Engineer: This site mixes exposed hydrophobic side chains with a strand edge flanked by lysine and arginine, so a binder has to cover nonpolar surface while accommodating backbone polar groups and positive charges. The target is UPF0102 protein COV01_00555 from Candidatus Taylorbacteria, possibly one domain of it.

Target sequence: MKRFSSKSQKLGLLGEDIACRYIKSKGFYVIERNYTKKWGEIDIIAQDKAQKLRFIEVKSACLPVRQVSRENIDDISRETSIRPEENMHPKKMERMARTVETYISENDFLGDWQIDLVTVFIDEVGKRAKVKLWEDIVL

Starting minibinder, 88 residues: MSREELERLERRIEALLAFVEELYRRGSEDEGEIEEARRAFEEIIEDAAVLIEPVIIFAEDPREALEAMIQELREVREEVREEIRRRR

A model of the two together, with the target as the first chain:
Amino acid sequence: MKRFSSKSQKLGLLGEDIACRYIKSKGFYVIERNYTKKWGEIDIIAQDKAQKLRFIEVKSACLPVRQVSRENIDDISRETSIRPEENMHPKKMERMARTVETYISENDFLGDWQIDLVTVFIDEVGKRAKVKLWEDIVL
Amino acid sequence: MSREELERLERRIEALLAFVEELYRRGSEDEGEIEEARRAFEEIIEDAAVLIEPVIIFAEDPREALEAMIQELREVREEVREEIRRRR
């Protein structure tokens, strides 16, 4: 029997799958997903065409794609990712930064890296999703 | 994007839409034909990115994937047609 929050977990997994497909289409190479430590986690670790490491947080929501336009996607995305009440708390951001430093140290990586956000708006009925990549977010 | 490029994009959308609609009407579940449609769809979405936000079709069932492609292509076609009209 699925647990009480199984729909939320299923939506999060779907959003990560969609985000991976999207960044691959941009030429990124996905190294690892769900890199987890006691103090934090990273949803996607990828490398772009310039060999820069991208540490990617994924945020998903259910929304019919017709309600997401070129004109409003930035505002909708900001409401899900940047606003203090509904987005990452400072402590979560510290944990992510610590987890990034752990990954870099464990792999002896000496190159450039950045933290990105991908927002995914999923139309479950239409089986379509709109995706926005926010590069180099300051946490 | 020039008007000429938009008109070429519109013709590509029309051709792909006709192809996907035929696959859908015929009940095709041939993996080769579906993959050909997906690749062509992705090229159109990439070329249309200046007009629309990127769309990912995540349907695993071939019938649902074709239906989603049809719906998105119709919407993209309308966006392209509107942009062409703005440039008269």

Analyst: Every structure and outcome here is a computed prediction, untested by experiment. The binder starts with a short strand and adjoining loop paired with the backbone of target K127 and A129, while its third helix meets target R128.

Engineer: The first variant makes the binder mutations I56V and E72S. I56 rests on target I18 and Y22, and E72 forms a salt bridge with target R128. What happens?

Analyst: The pair is predicted to boost binding and is carried forward. V56 keeps those contacts and its backbone bond to target A129, adding target V131, while S72 hydrogen-bonds to R128. The smaller valine may seat the strand better, but either mutation could be responsible.

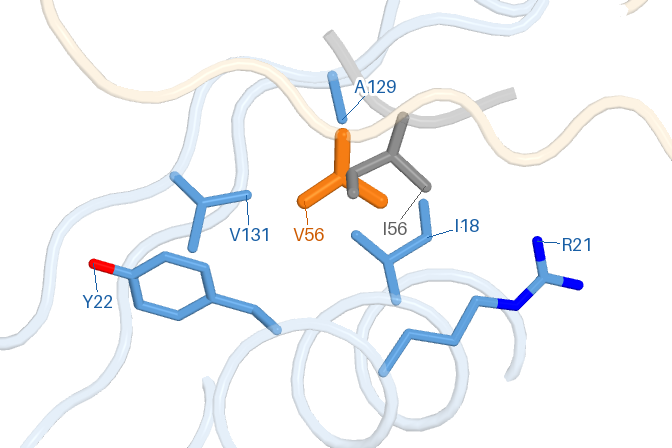
I56V beside target I18, Y22, A129 and V131, with the old side chain gray, the new orange and target residues blue. Each close-up shows one of several predicted models, with close polar atoms joined by dashes; a bond that most other predictions lack is treated as absent in the text.

Engineer: Each variant builds on the best design so far. What about P54F and V56L? Both old residues touch target Y22 and V131, and V56 also meets I18.

Analyst: A large predicted loss, with no reliable placement of the binder. The bulkier side chains may not fit where the backbones pair.

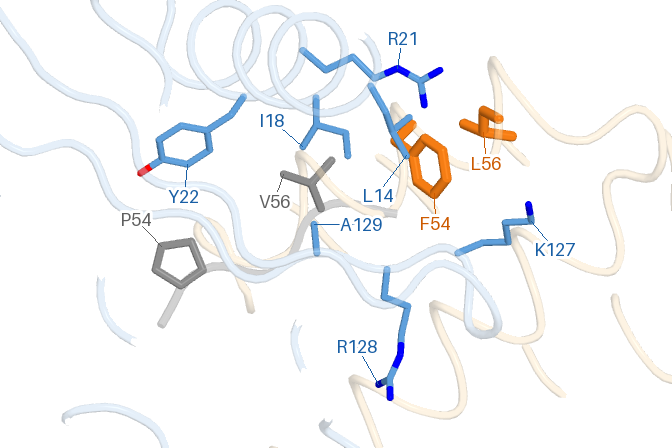
P54F and V56L laid onto the earlier pose, near target I18, Y22 and A129.

Engineer: And S72E with E82Y, in the third helix? S72 hydrogen-bonds to target R128, while E82 has no lasting contact.

Analyst: They are predicted to diminish binding, although the salt bridge returns and contacts appear elsewhere. Y82 stays off the target. The contacts don't explain the loss.

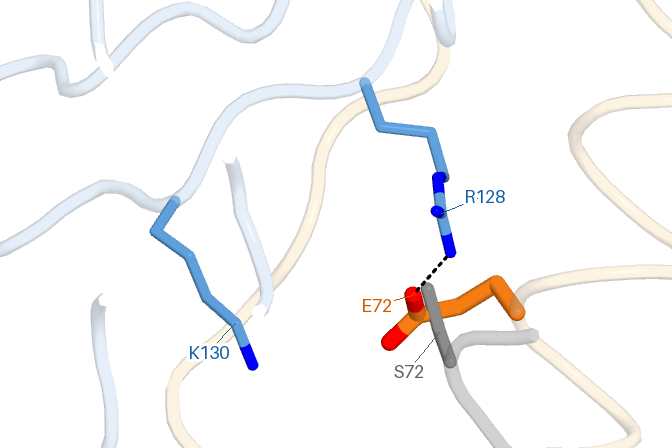
S72E near target R128 and K130.

Engineer: In that helix, E64 grazes target K127 and E82 has no partner. What do E64S and E82D do?

Analyst: Predicted binding is about the same, so neither is kept. Neither new residue holds a contact, suggesting the brush with K127 matters little.

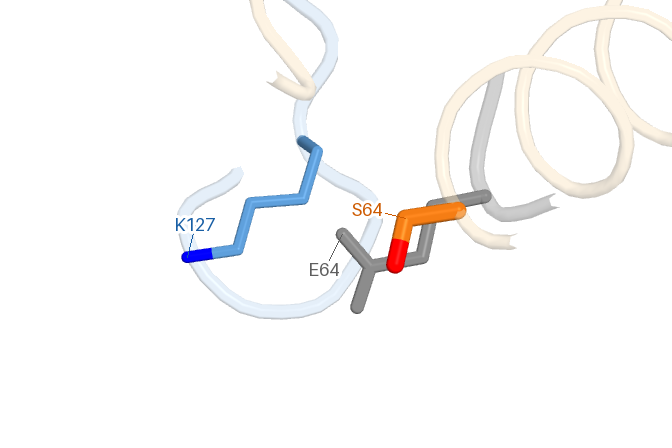
E64S near target K127.

Engineer: How about V56G and E60Y? V56 lies against target I18, Y22 and V131, while loop residue E60 makes no stable contact.

Analyst: A predicted loss. G56 keeps the backbone bond to target A129 but loses the packing, and Y60 finds no partner. Hydrogen bonds from the binder's backbone to target V131 and R21 also disappear, so valine probably helps hold the whole segment in place.

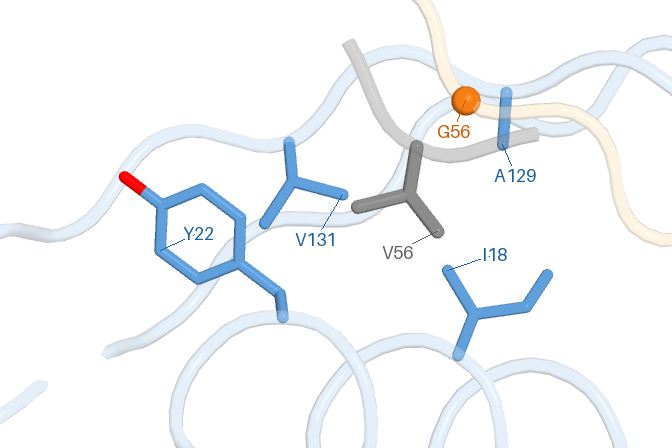
V56G beside target I18, Y22, A129 and V131.

Engineer: What of I57W and E78W? Strand residue I57 bonds through its backbone to target R21, and E78, in the third helix, is off the interface.

Analyst: They are predicted to diminish binding sharply. W57 keeps that bond and leans on target R128, while W78 stays free. Binder S72 loses its bond to R128, and binder F58 its contact with target A129. The bulky ring at 57 may disturb its neighbours, though it isn't tested alone.

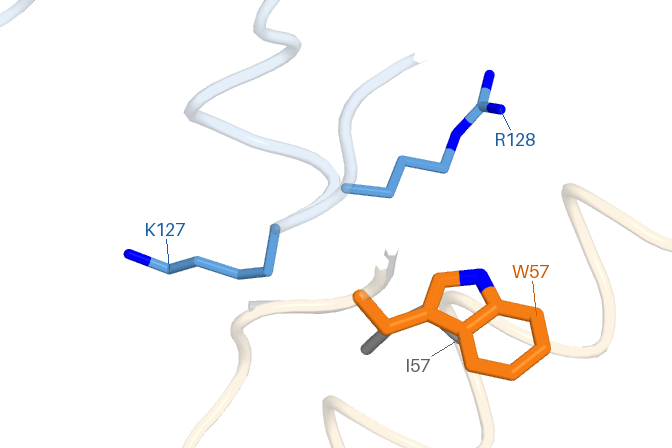
I57W near target K127 and R128.

Engineer: Take I52V and E53L, in the loop before the strand. I52 has no regular partner, and E53 now only skims target K130 and V131.

Analyst: A predicted gain, and both join the best design so far. L53 nestles against target V68, S69, R70, I73 and K130, while V52 just brushes R70. Leucine plausibly covers nonpolar surface that suits a carboxylate poorly, although the two effects aren't separated.

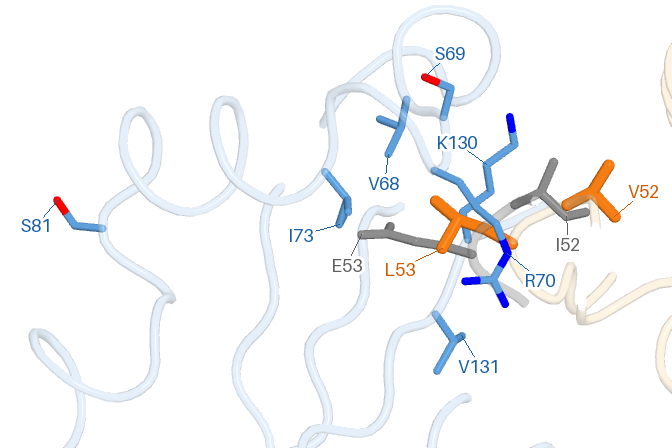
E53L and I52V among target V68, S69, R70, I73 and K130.

Engineer: And F58I with A59V, after the strand? F58 contacts target L14, I18, I122 and K127 through A129, and A59 touches K127.

Analyst: The predicted loss is large, and the binder sits differently. I58 now makes backbone bonds to target A129 and V131, and V59 meets target Y22 and V131. Losing the aromatic ring may let the strand slip out of register.

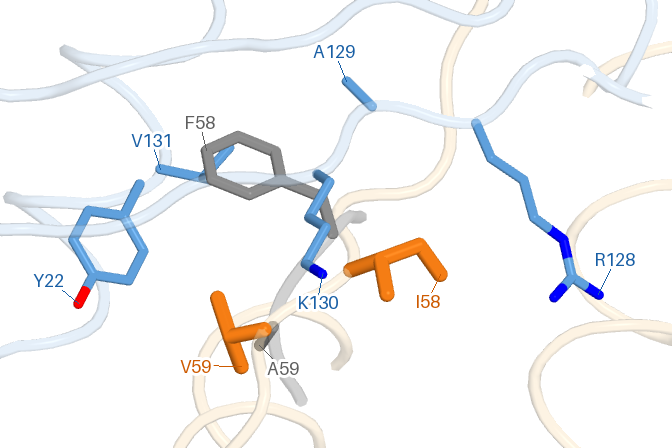
F58I and A59V near target Y22, A129 and V131, with the old binder laid onto the new pose.

Engineer: In the second helix, E42 lightly touches target S25, as L51 does target R70. What comes of E42D and L51I?

Analyst: Essentially no predicted change, and neither is kept. D42 loses its contact and I51 still grazes R70, so both look peripheral.

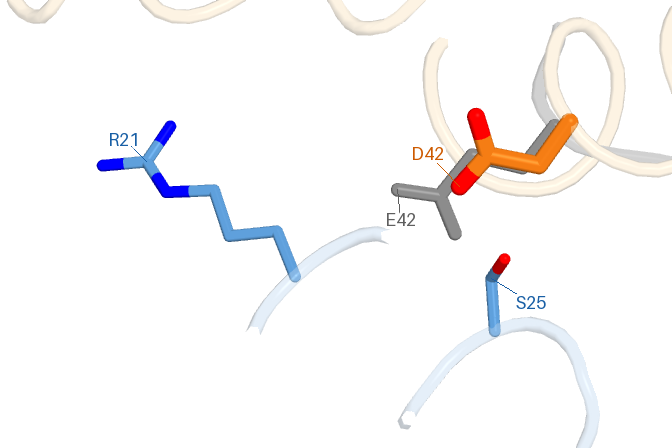
E42D near target R21 and S25.

Engineer: Suppose E42D, by target S25, comes with A59G, removing the methyl group that rests on target K127?

Analyst: Predicted binding holds level, and the pair is set aside. D42 again has no partner and G59 only skims K127, so that methyl seems dispensable.

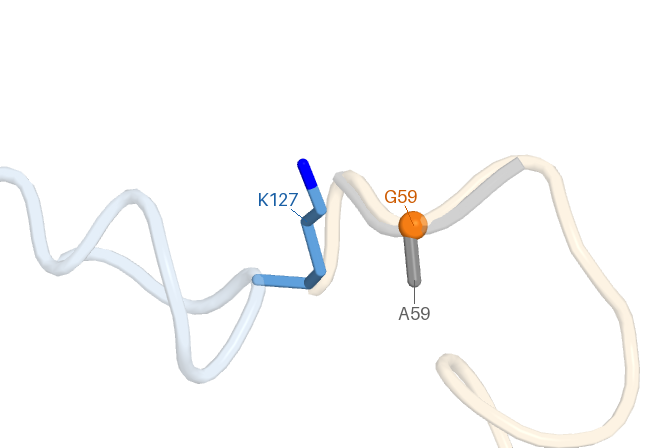
A59G beside target K127.

Engineer: What about L51I and P54G? L51 brushes target R70, while P54 lies on target Y22 and V131 and bonds to the latter's backbone.

Analyst: Little predicted difference, so the design stands. G54 loses the packing but keeps the bond. Binder V55 and I57 lose contacts, while A59 gains a backbone bond to target K127 and E75 a salt bridge to target K130, perhaps compensating.

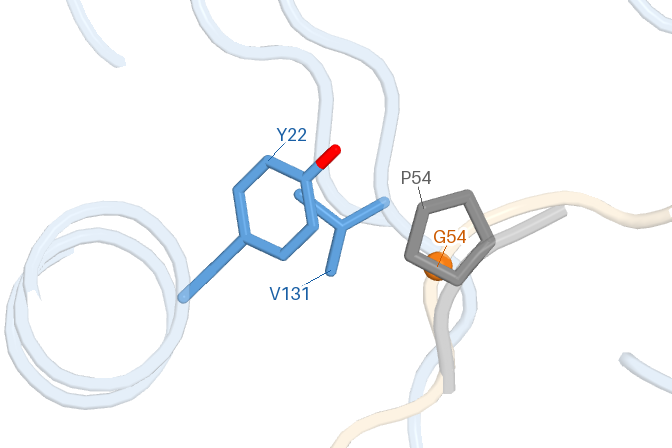
P54G beside target Y22 and V131.

Engineer: And L51I with E82R? L51 just reaches target R70, and E82 lies clear of the target.

Analyst: Predicted binding is similar, and neither is adopted. I51 still grazes R70 and R82 stays free, probably too remote for its charge to matter. Binder A59 gains the same backbone bond without evident benefit.

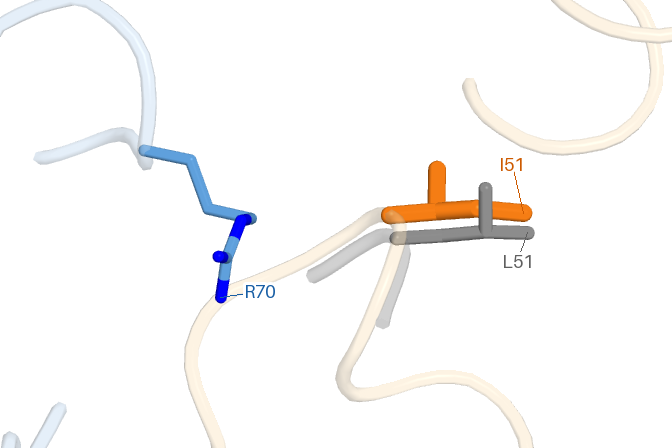
L51I near target R70.

Engineer: How do L53H and I57L fare? L53 covers the patch around target V68 and I73, and the I57 backbone bonds to target R21.

Analyst: They are predicted to diminish binding greatly. H53 retains only I73, L57 keeps its bond, and binder F58 loses target A129. The more polar histidine likely covers the patch poorly, though losing a strand-favoring isoleucine may contribute.

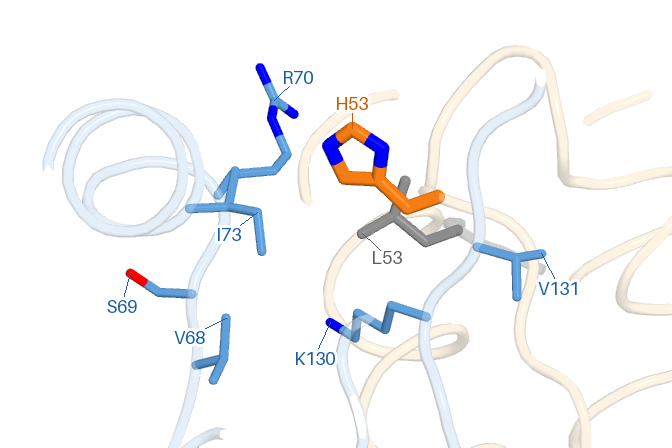
L53H among target V68, S69, R70, I73 and K130.

Engineer: Consider A49S and L51I, where both old helix residues make glancing contact with target R70.

Analyst: The prediction is about even, and neither is retained. The S49 backbone bonds to R70, I51 still grazes it, and binder A59 bonds to target K127. Such hydrogen bonds may merely replace bonds to water.

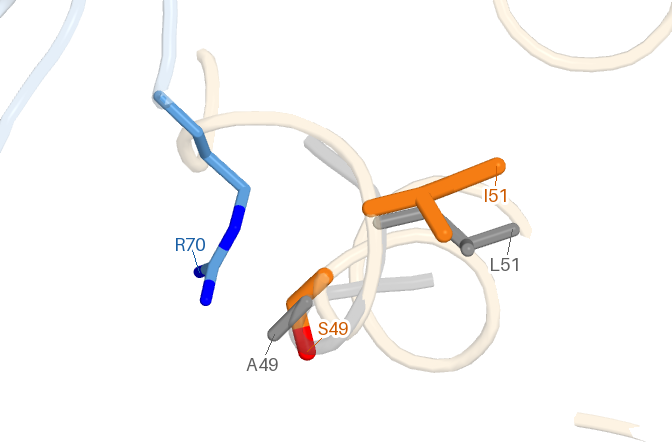
A49S and L51I near target R70.

Engineer: What about P54L and F58D? P54 meets target Y22 and V131, and F58 sits among target L14, I18 and I122.

Analyst: A large predicted loss, leaving no dependable pose. Burying aspartate among hydrophobic residues is probably costly, and leucine at 54 may add crowding.

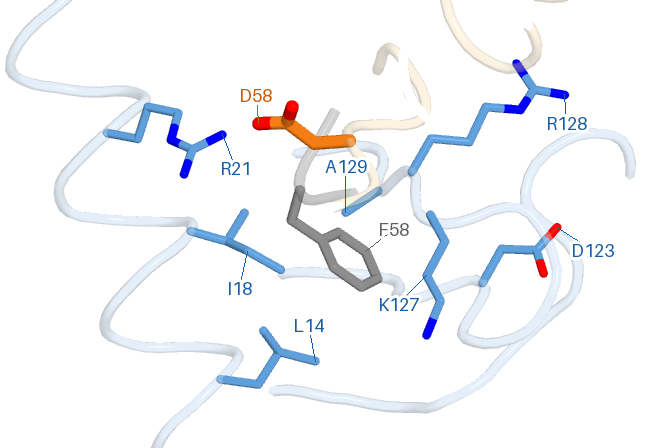
F58D laid onto the earlier pose, near target L14, I18 and K127.

Engineer: And E35R with A65I, in the second and third helices? Neither old residue consistently touches the target.

Analyst: Predicted binding hardly moves, and both are dropped. Binder A59 picks up its bond to target K127, but both new residues stay off the interface, which likely explains the tolerance.

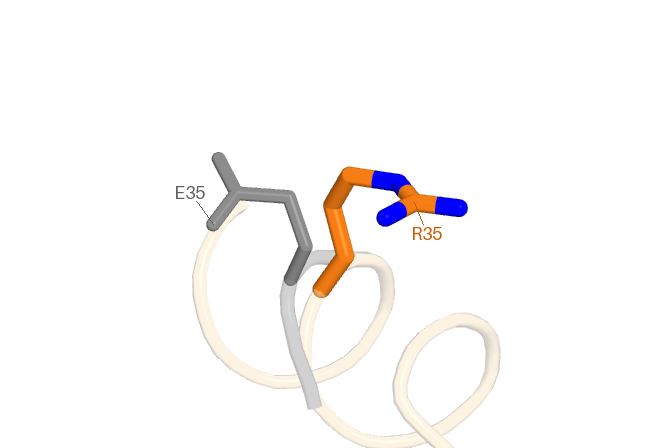
E35R, with no target residue close enough to draw.

Engineer: What do V50P and Q71A do? In the second helix V50 skims target R70, and in the third Q71 leans on target R128.

Analyst: They are predicted to be roughly neutral and aren't kept. P50 still skims R70, and A71 scarcely reaches R128, so the glutamine's packing appears secondary.

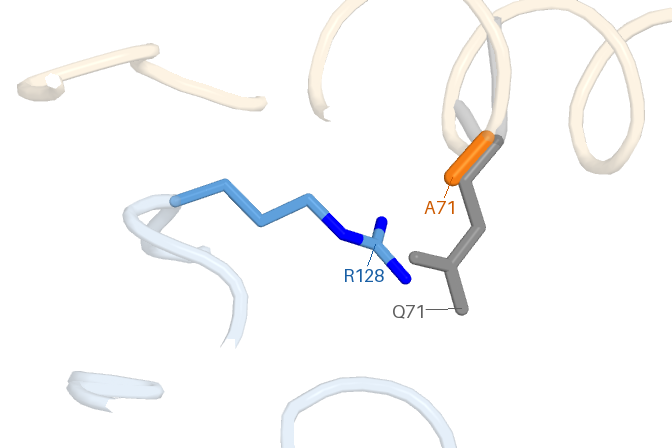
Q71A near target R128.

Engineer: How about L51K and F58E? L51 brushes target R70, and F58 occupies the cluster of target L14, I18 and I122.

Analyst: They bring a large predicted loss, with no trustworthy bound arrangement. As with aspartate, nearby positive charges apparently cannot make up for the missing ring, though lysine at 51 could also repel R70.

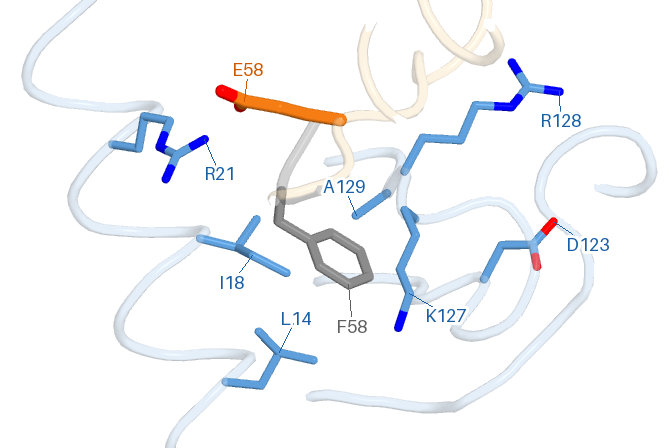
F58E laid onto the earlier pose, near target L14, I18 and K127.

Engineer: Which design comes out best overall?

Analyst: The one carrying I52V, E53L, I56V and E72S, a predicted gain over the start with a confidently modelled interface.

Final sequence: MSREELERLERRIEALLAFVEELYRRGSEDEGEIEEARRAFEEIIEDAAVLVLPVVIFAEDPREALEAMIQSLREVREEVREEIRRRR

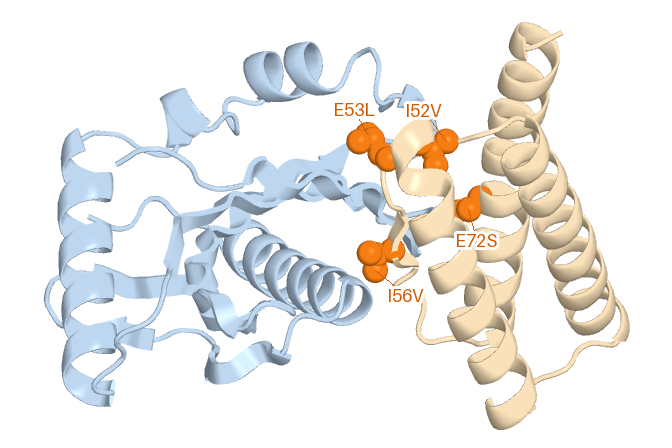
The final complex, target pale blue and binder pale orange, with side chains that differ from the start as orange spheres.

Engineer: So what does this target want from a binder?

Analyst: The predictions favor a segment that pairs with the backbone of target K127, A129 and V131 and carries well-fitted hydrophobic side chains. That means phenylalanine at binder 58 for target L14, I18 and I122, valine at 56 for target I18, Y22 and V131, and leucine at 53 for the patch around target V68 and I73. They also favor proline or glycine at binder 54, isoleucine at 57, and serine over glutamate at 72, facing target R128. Since the mutations come in pairs, these individual preferences are inferences.

The predictions argue against replacing the ring at 58, putting polar residues at 53, stripping the side chain from 56, or adding bulk at 54, 56 and 57. Extra salt bridges and hydrogen bonds around the rim bring no reliable predicted gain.